Minibinder design against a bacterial phosphoribosyltransferase domain-containing protein

The surface that the starting binder covers is the N-terminal end of a bacterial phosphoribosyltransferase domain-containing protein: a short loop and a largely hydrophobic helix. The binder has 89 residues and four helices. All structures and binding effects here are computed predictions, not experimental findings.

Target sequence: MSVLSVLRQVLADKACFLCGEESALPICHRCASSFRACDPGWSDSHLAAGPASGFSAYWYEGTLRQAILQMKVQGEYQLAGQLSGMLTGLARALPLGDRPVFVPIPRFGARDERGPRHFPHVACRILSAGFDGDYGSGLLLKTRRTPLQTQLSDMKRLKNVDGVFELSSNAAGELRGRTVVIVDDVLTTGATVCTATNVILQARPHQCLYLTLARSRATIRSGF

Starting binder: MRKLTKEDYEKMFELKLEVIRIARRLGIDLETEPPEDIVAKFVEKEGYDPFLLAMLIIRIGKLRGYELTEEFLERLAKKADEKYEKLKR

Predicted starting complex, target first:
């Protein structure tokens, strides 16, 4: 068996990453149909970090939670392409207007040039092509490394992201008057998206929306 | 062409880790060295194992954020084949 024949079979991805059944896609139709869509995805300000407007595609639970964990922890980045495609389908309901700018939530500062491998960057590239928009790489920068937020109380999580993001020197020219969509994988407390939104608004966009693949149910205010 | 078995996928999962160990032992930086040179070094030092070399090529592409296009895969697989043929002398 040649190297190329192994590559072709592995990347054809004949087995679902979640259930192991034969599948043309990294996640088979059965597993993907078990993802619970948010209804509606549009959210006004009940995030602890402050107001932010945006959409989340699915609840962060069940097989989707497993897929995201595999993507992030085990390095199974083949999932990012499919999951980004699903996000694009749902984003068609957003009022994006002409030539939106998709800005990924950065994981590390400019020194980490591996950013293009991470889901927010993969998603922004796919979304920009799908909406005839721009991939806003390098416009939003992370200035320090944040501790894992699951190790902190909610109040520490909110405070821990303060001052974390900044705009690059050319961001104002690229973002002014545009619909800006900040993209991340999971919305938990909303600290990341709210902090990023506040920084983006300094560039005076037409509007700033967030778009995440998943949302934690703990984000939603209890009581209805 | 033989279909990959469950045992083949289990082997390849272990080889993902082994690629990292081999690169470290050989002093290879998977993120910055020319991909063709990395592949040739693996063939020279570890021999022609199609599963190991496939995991290496995928790892290089994923680490660098490359789209794993047919052109990328063919180019590096060809380099592995060429190096192996030279070593069979």

Initially, binder helices 3 and 4 cover target V3, L4, V6, L7 and L11, while binder E70 and E74 pair with target R8. Each candidate makes swaps in the template, the best binder so far, and is compared with it.

Candidate 1. The swaps are L to A at position 4, L to F at 53 and E to M at 74. The predicted verdict is destabilizing for binding. In the template, these residues touch target M1 and Q9, V3, and L4 and R8, respectively. Methionine cannot keep the R8 salt bridge, but without a reliable pose no single swap can be blamed.

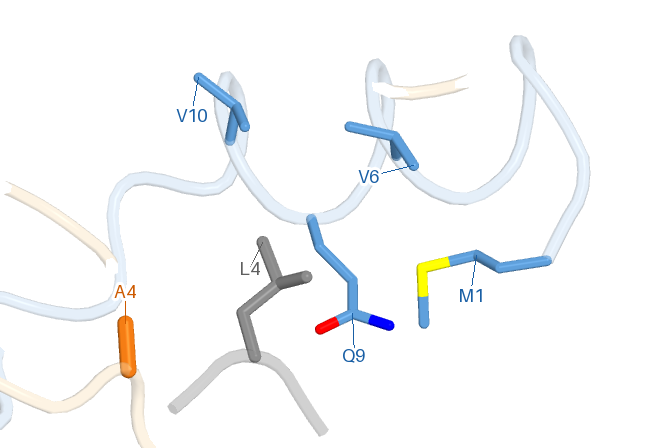
L to A at position 4, overlaid on the earlier pose near target M1, V6, Q9 and V10, with the old side chain gray, the new orange and target residues blue. Dashes in these pictures mark polar contacts in a single prediction; some don't hold up in repeat predictions, and the text doesn't count them.

Candidate 2. Changing L to A at position 4, Y to L at 48 and L to I at 63 is predicted to be detrimental to binding. The complex is not confidently placed. Leucine lacks the hydroxyl with which binder Y48 can hydrogen-bond to the target V3 backbone, and alanine offers target M1 and Q9 less surface. Either could matter; binder L63 has no steady contact to lose.

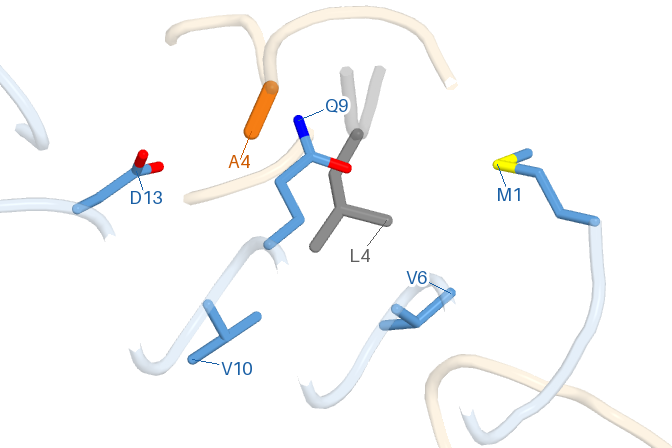
L to A at position 4, near target M1, V6, Q9, V10 and D13.

Candidate 3. With K to Y at position 16 and I to Q at 58, the binder is expected to bind less avidly. No dependable pose emerges. Binder K16 only grazes target E76, whereas I58 rests against target L7, so a polar amide on that hydrophobic patch is the likelier problem.

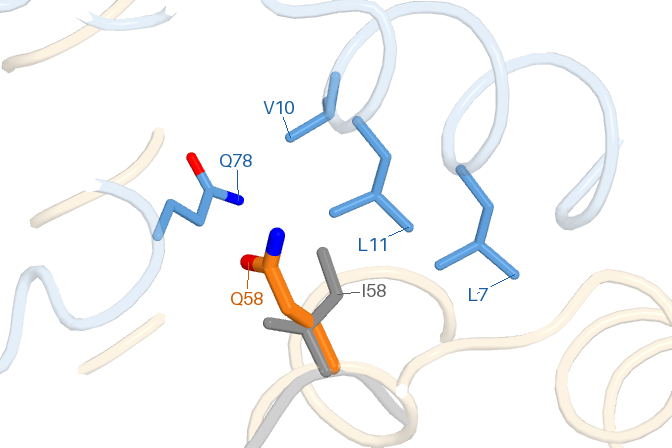
I to Q at position 58, overlaid on the earlier pose near target L7, V10, L11 and Q78.

Candidate 4. The swaps are E to A at position 31 and L to E at 63, and the predicted verdict is neutral. Neither the loop position nor the helix 3 position holds a steady target contact in this pose, before or after.

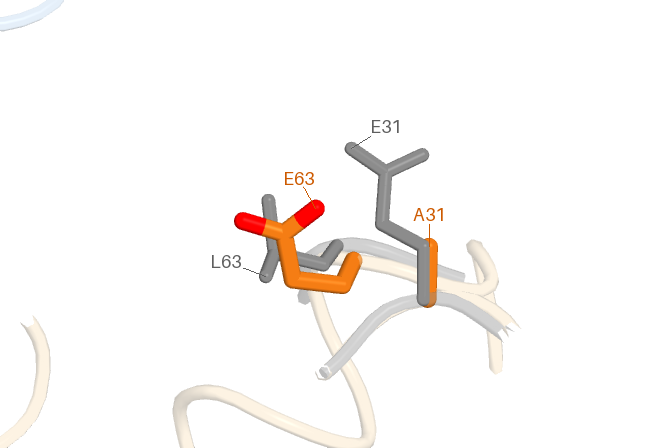
E to A at position 31 and L to E at 63, with no target residue close enough to draw.

Candidate 5. Applied to this binder, M to N at position 1, L to Q at 63 and L to S at 68 are predicted to be neutral. Binder N1 replaces packing against target S5 with a hydrogen bond, S68 loses target L11, and position 63 stays clear. These changes may be minor or may offset each other.

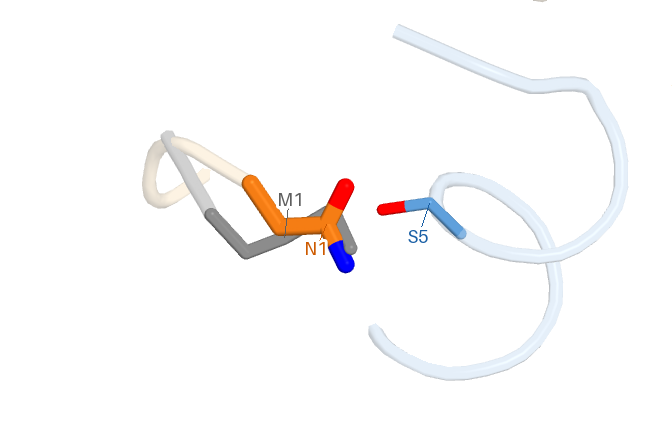
M to N at position 1, beside target S5.

Candidate 6. With L to I at position 4 and F to K at 13, the binder is expected to bind much as before. Binder I4 trades target M1 for V6 and keeps its contact and backbone hydrogen bond with Q9, as suits a similar hydrophobic side chain. Position 13 makes no steady contact here.

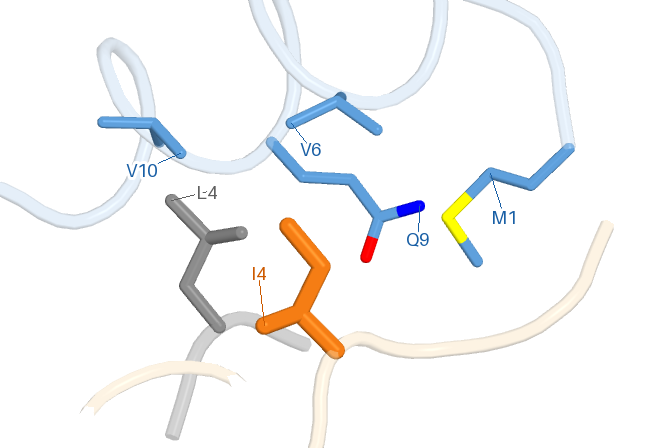
L to I at position 4, near target M1, V6, Q9 and V10.

Candidate 7. The swaps are V to A at position 19 and K to M at 62. The predicted verdict is strongly stabilizing, and this becomes the template. Binder K62 only brushes target E76, but M62 settles against L25 and Q82, plausibly because an uncharged chain is easier to bury. The pose shifts: binder Y9 and E10 reach target K14, Q78 and Y77, while binder R2 and L4 release target M1. Binder A19 has no steady contact but could contribute indirectly.

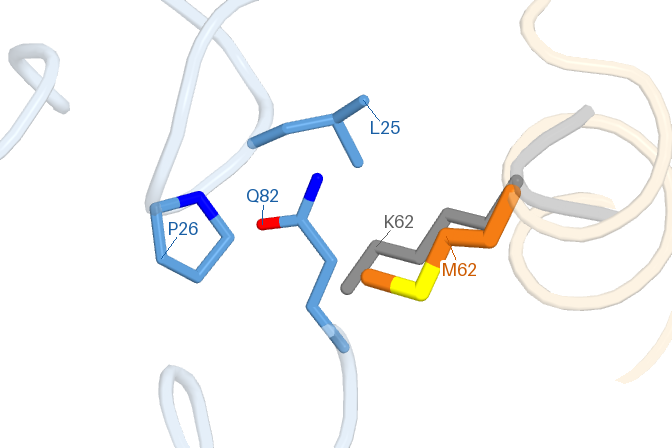
K to M at position 62, near target L25, P26 and Q82.

Candidate 8. Changing L to W at position 53 and A to M at 54 is predicted to be highly detrimental. These helix 3 residues lie against target V3, V6 and L7 in the template. The candidate has no trustworthy pose, which suggests that the added bulk crowds a close fit.

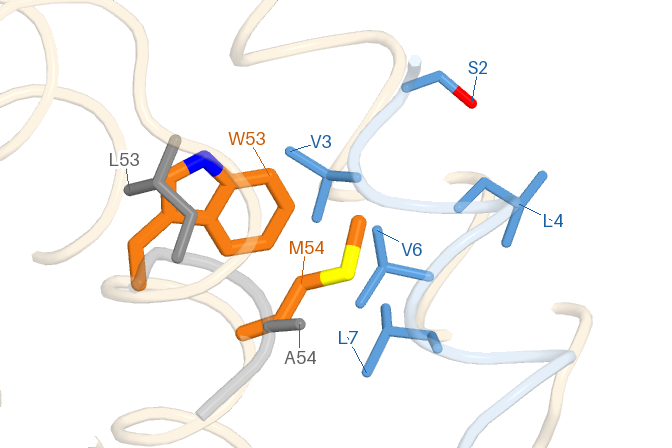
L to W at position 53 and A to M at 54, overlaid on the earlier pose near target V3, V6 and L7.

Candidate 9. With K to D at position 6, G to A at 61 and L to I at 73, the binder is expected to bind more avidly, and it becomes the template. Binder D6 removes a positive charge near target R117, and I73 adds target L4 to its L7 and L11 contacts. Binder A61 stays off the target but may steady helix 3. Any of these could contribute.

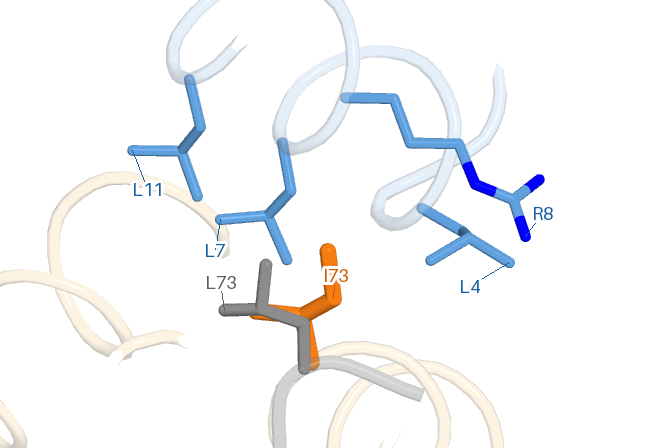
L to I at position 73, near target L4, L7, R8 and L11.

Candidate 10. The swaps are E to I at position 10 and E to H at 70, with a predicted verdict of strongly destabilizing. Binder I10 keeps target Y77 and adds V122, but H70 loses the salt bridge to target R8. The pose shifts, and binder Y9 loses its hydrogen bond to target Q78. Losing either acid could be responsible.

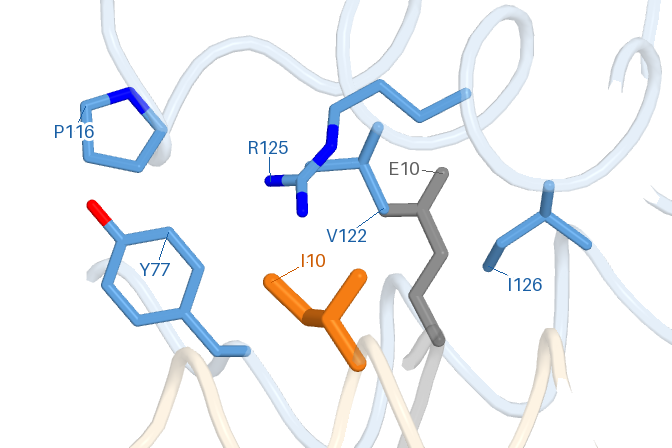
E to I at position 10, near target Y77, V122, R125 and I126.

Candidate 11. Here R to M at position 24 and L to I at 53 are predicted to be neutral. Binder R24 hydrogen-bonds to the target A129 backbone and pairs with D132; M24 instead leans on G130 and F131, perhaps compensating. Binder I53 still covers target V3.

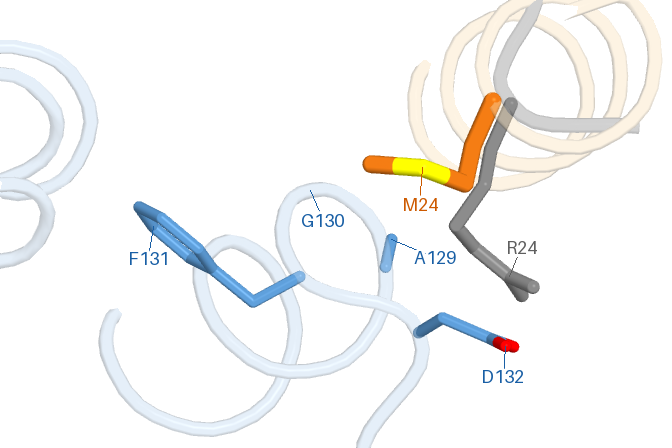
R to M at position 24, near target A129, G130, F131 and D132.

Candidate 12. With M to V at position 12, L to R at 17 and I to V at 73, the binder is expected to bind far less avidly. Its placement becomes uncertain. The valines offer less surface to target V10 and to L4, L7 and L11, and binder R17 would bring a like charge toward target R125. All three are plausible causes.

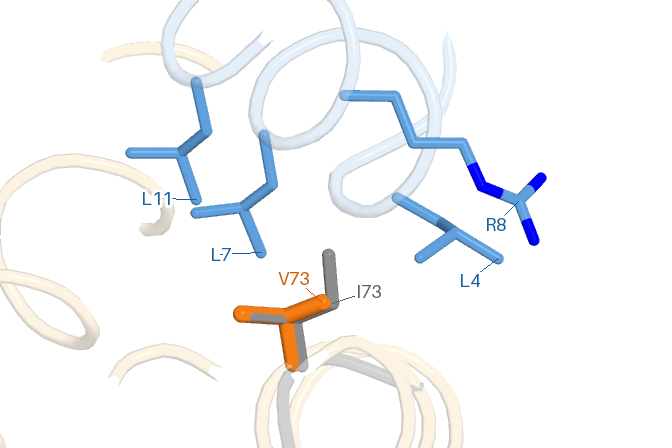
I to V at position 73, overlaid on the earlier pose near target L4, L7, R8 and L11.

Candidate 13. The swaps are K to E at position 16 and T to S at 69. The predicted verdict is stabilizing, and this becomes the template. Binder K16 skims target G81, and neither new residue makes a steady contact, so the effect seems indirect. Elsewhere, binder R59 gains a hydrogen bond to the target G81 backbone, binder M62 reaches target Q78 and binder R24 reaches target F131.

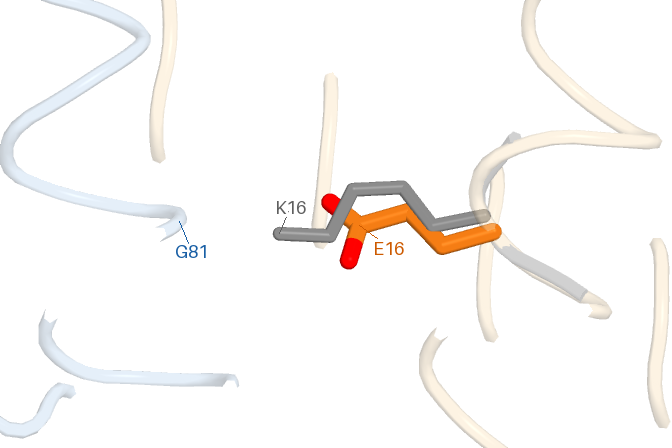
K to E at position 16, near target G81.

Candidate 14. Changing M to W at position 12, D to S at 29 and I to T at 58 is predicted to be detrimental. Binder W12 keeps target V10, but S29 loses the salt bridge to target R92, and T58 hardly reaches L7 and L11. As with glutamine earlier, a polar residue at 58 appears to suit these leucines poorly.

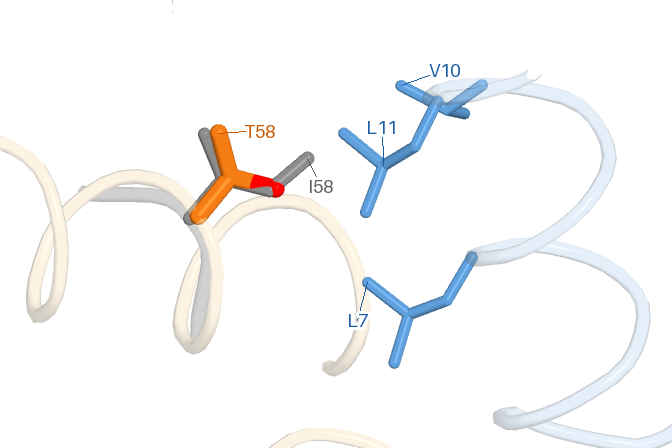
I to T at position 58, near target L7, V10 and L11.

Candidate 15. With L to M at position 76 and R to S at 89, the binder is expected to bind about as before. Neither the helix 4 site nor the C-terminus engages the target in either design.

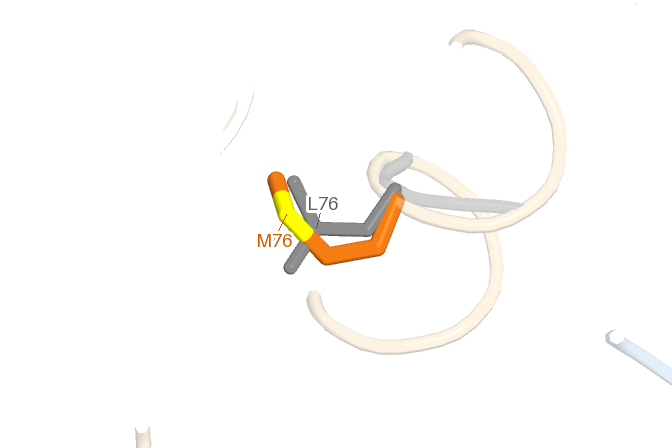
L to M at position 76, with no target residue close enough to draw.

Candidate 16. The swaps are L to M at position 63 and E to D at 74, and the predicted verdict is neutral. Binder L63 by now touches target G85 and T88; methionine keeps T88. Binder D74 loses target L4 but retains the R8 salt bridge, suggesting that charge matters more than length here.

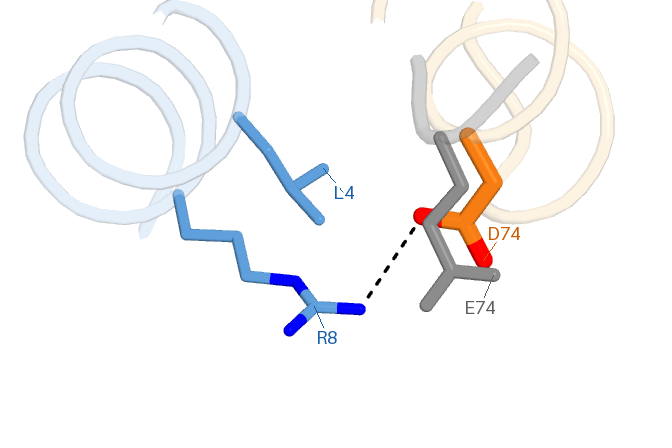
E to D at position 74, near target L4 and R8.

Candidate 17. Together, R to W at position 24, A to D at 54 and G to L at 65 are predicted to be highly detrimental. Binder W24 gives up the polar bonds to target A129 and D132, though methionine does so without apparent cost. Binder L65 keeps its backbone bond to target H29. Suspicion falls more on binder D54, which loses target V6 and puts a charge against L7; nearby, binder Y48 loses its hydrogen bond to target V3.

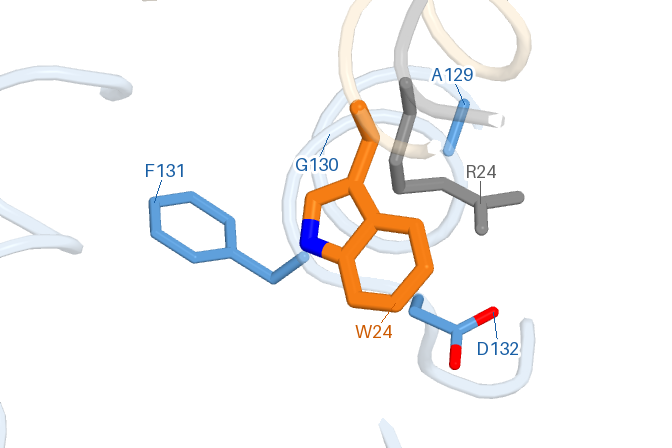
R to W at position 24, near target A129, G130, F131 and D132.

Candidate 18. With L to A at position 17 and L to F at 63, the binder is expected to bind far less avidly. Binder L17 nestles against target R125 and I126, whereas alanine only grazes R125 and A129, probably leaving a gap. Binder F63 keeps target T88, but its bulk may also cost, and the salt bridge from binder D29 to target R92 disappears.

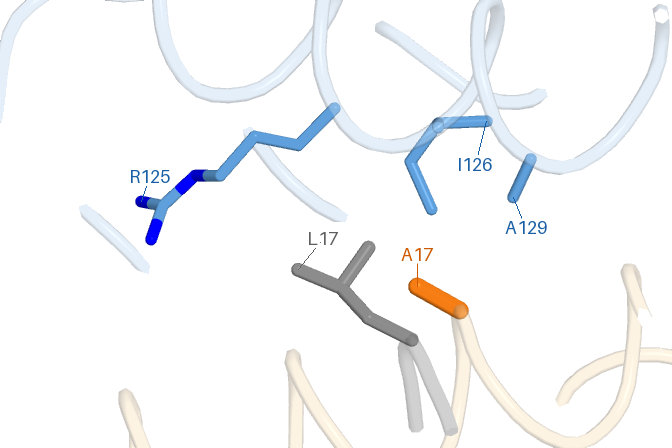
L to A at position 17, near target R125, I126 and A129.

The best design overall is candidate 13, which combines the swaps of candidates 7, 9 and 13. It has a confidently modelled interface and is predicted to bind far better than the starting binder.

Final binder: MRKLTDEDYEKMFELELEAIRIARRLGIDLETEPPEDIVAKFVEKEGYDPFLLAMLIIRIAMLRGYELSEEFIERLAKKADEKYEKLKR

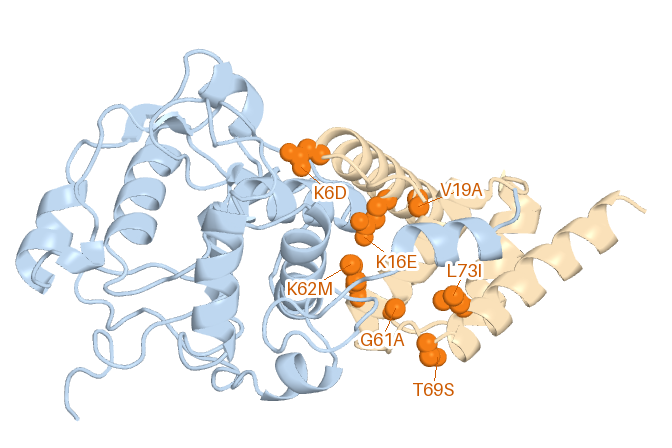
The final complex, with the target pale blue, the binder pale orange and side chains that differ from the start as orange spheres.

The predictions favor a close hydrophobic fit over target V3, L4, V6, L7 and L11, supplied by binder Y48, a leucine or isoleucine at 53, a small A54, and isoleucines at 58 and 73. They also favor extending the interface, with binder M62 against target L25, Q78 and Q82, and binder F13 and L17 against target R125 and I126. Target arginines appear to want acids: binder positions 70 and 74 for R8, 29 and 31 for R92, and 14 for R125. Binder position 24 tolerates arginine or methionine.

Since swaps always come in groups, these preferences are inferences. On that basis, the predictions argue against aromatic bulk at binder position 53, bulk or charge at 54, polar residues at 58, a small or basic residue at 17, and removing the acids that face target R8.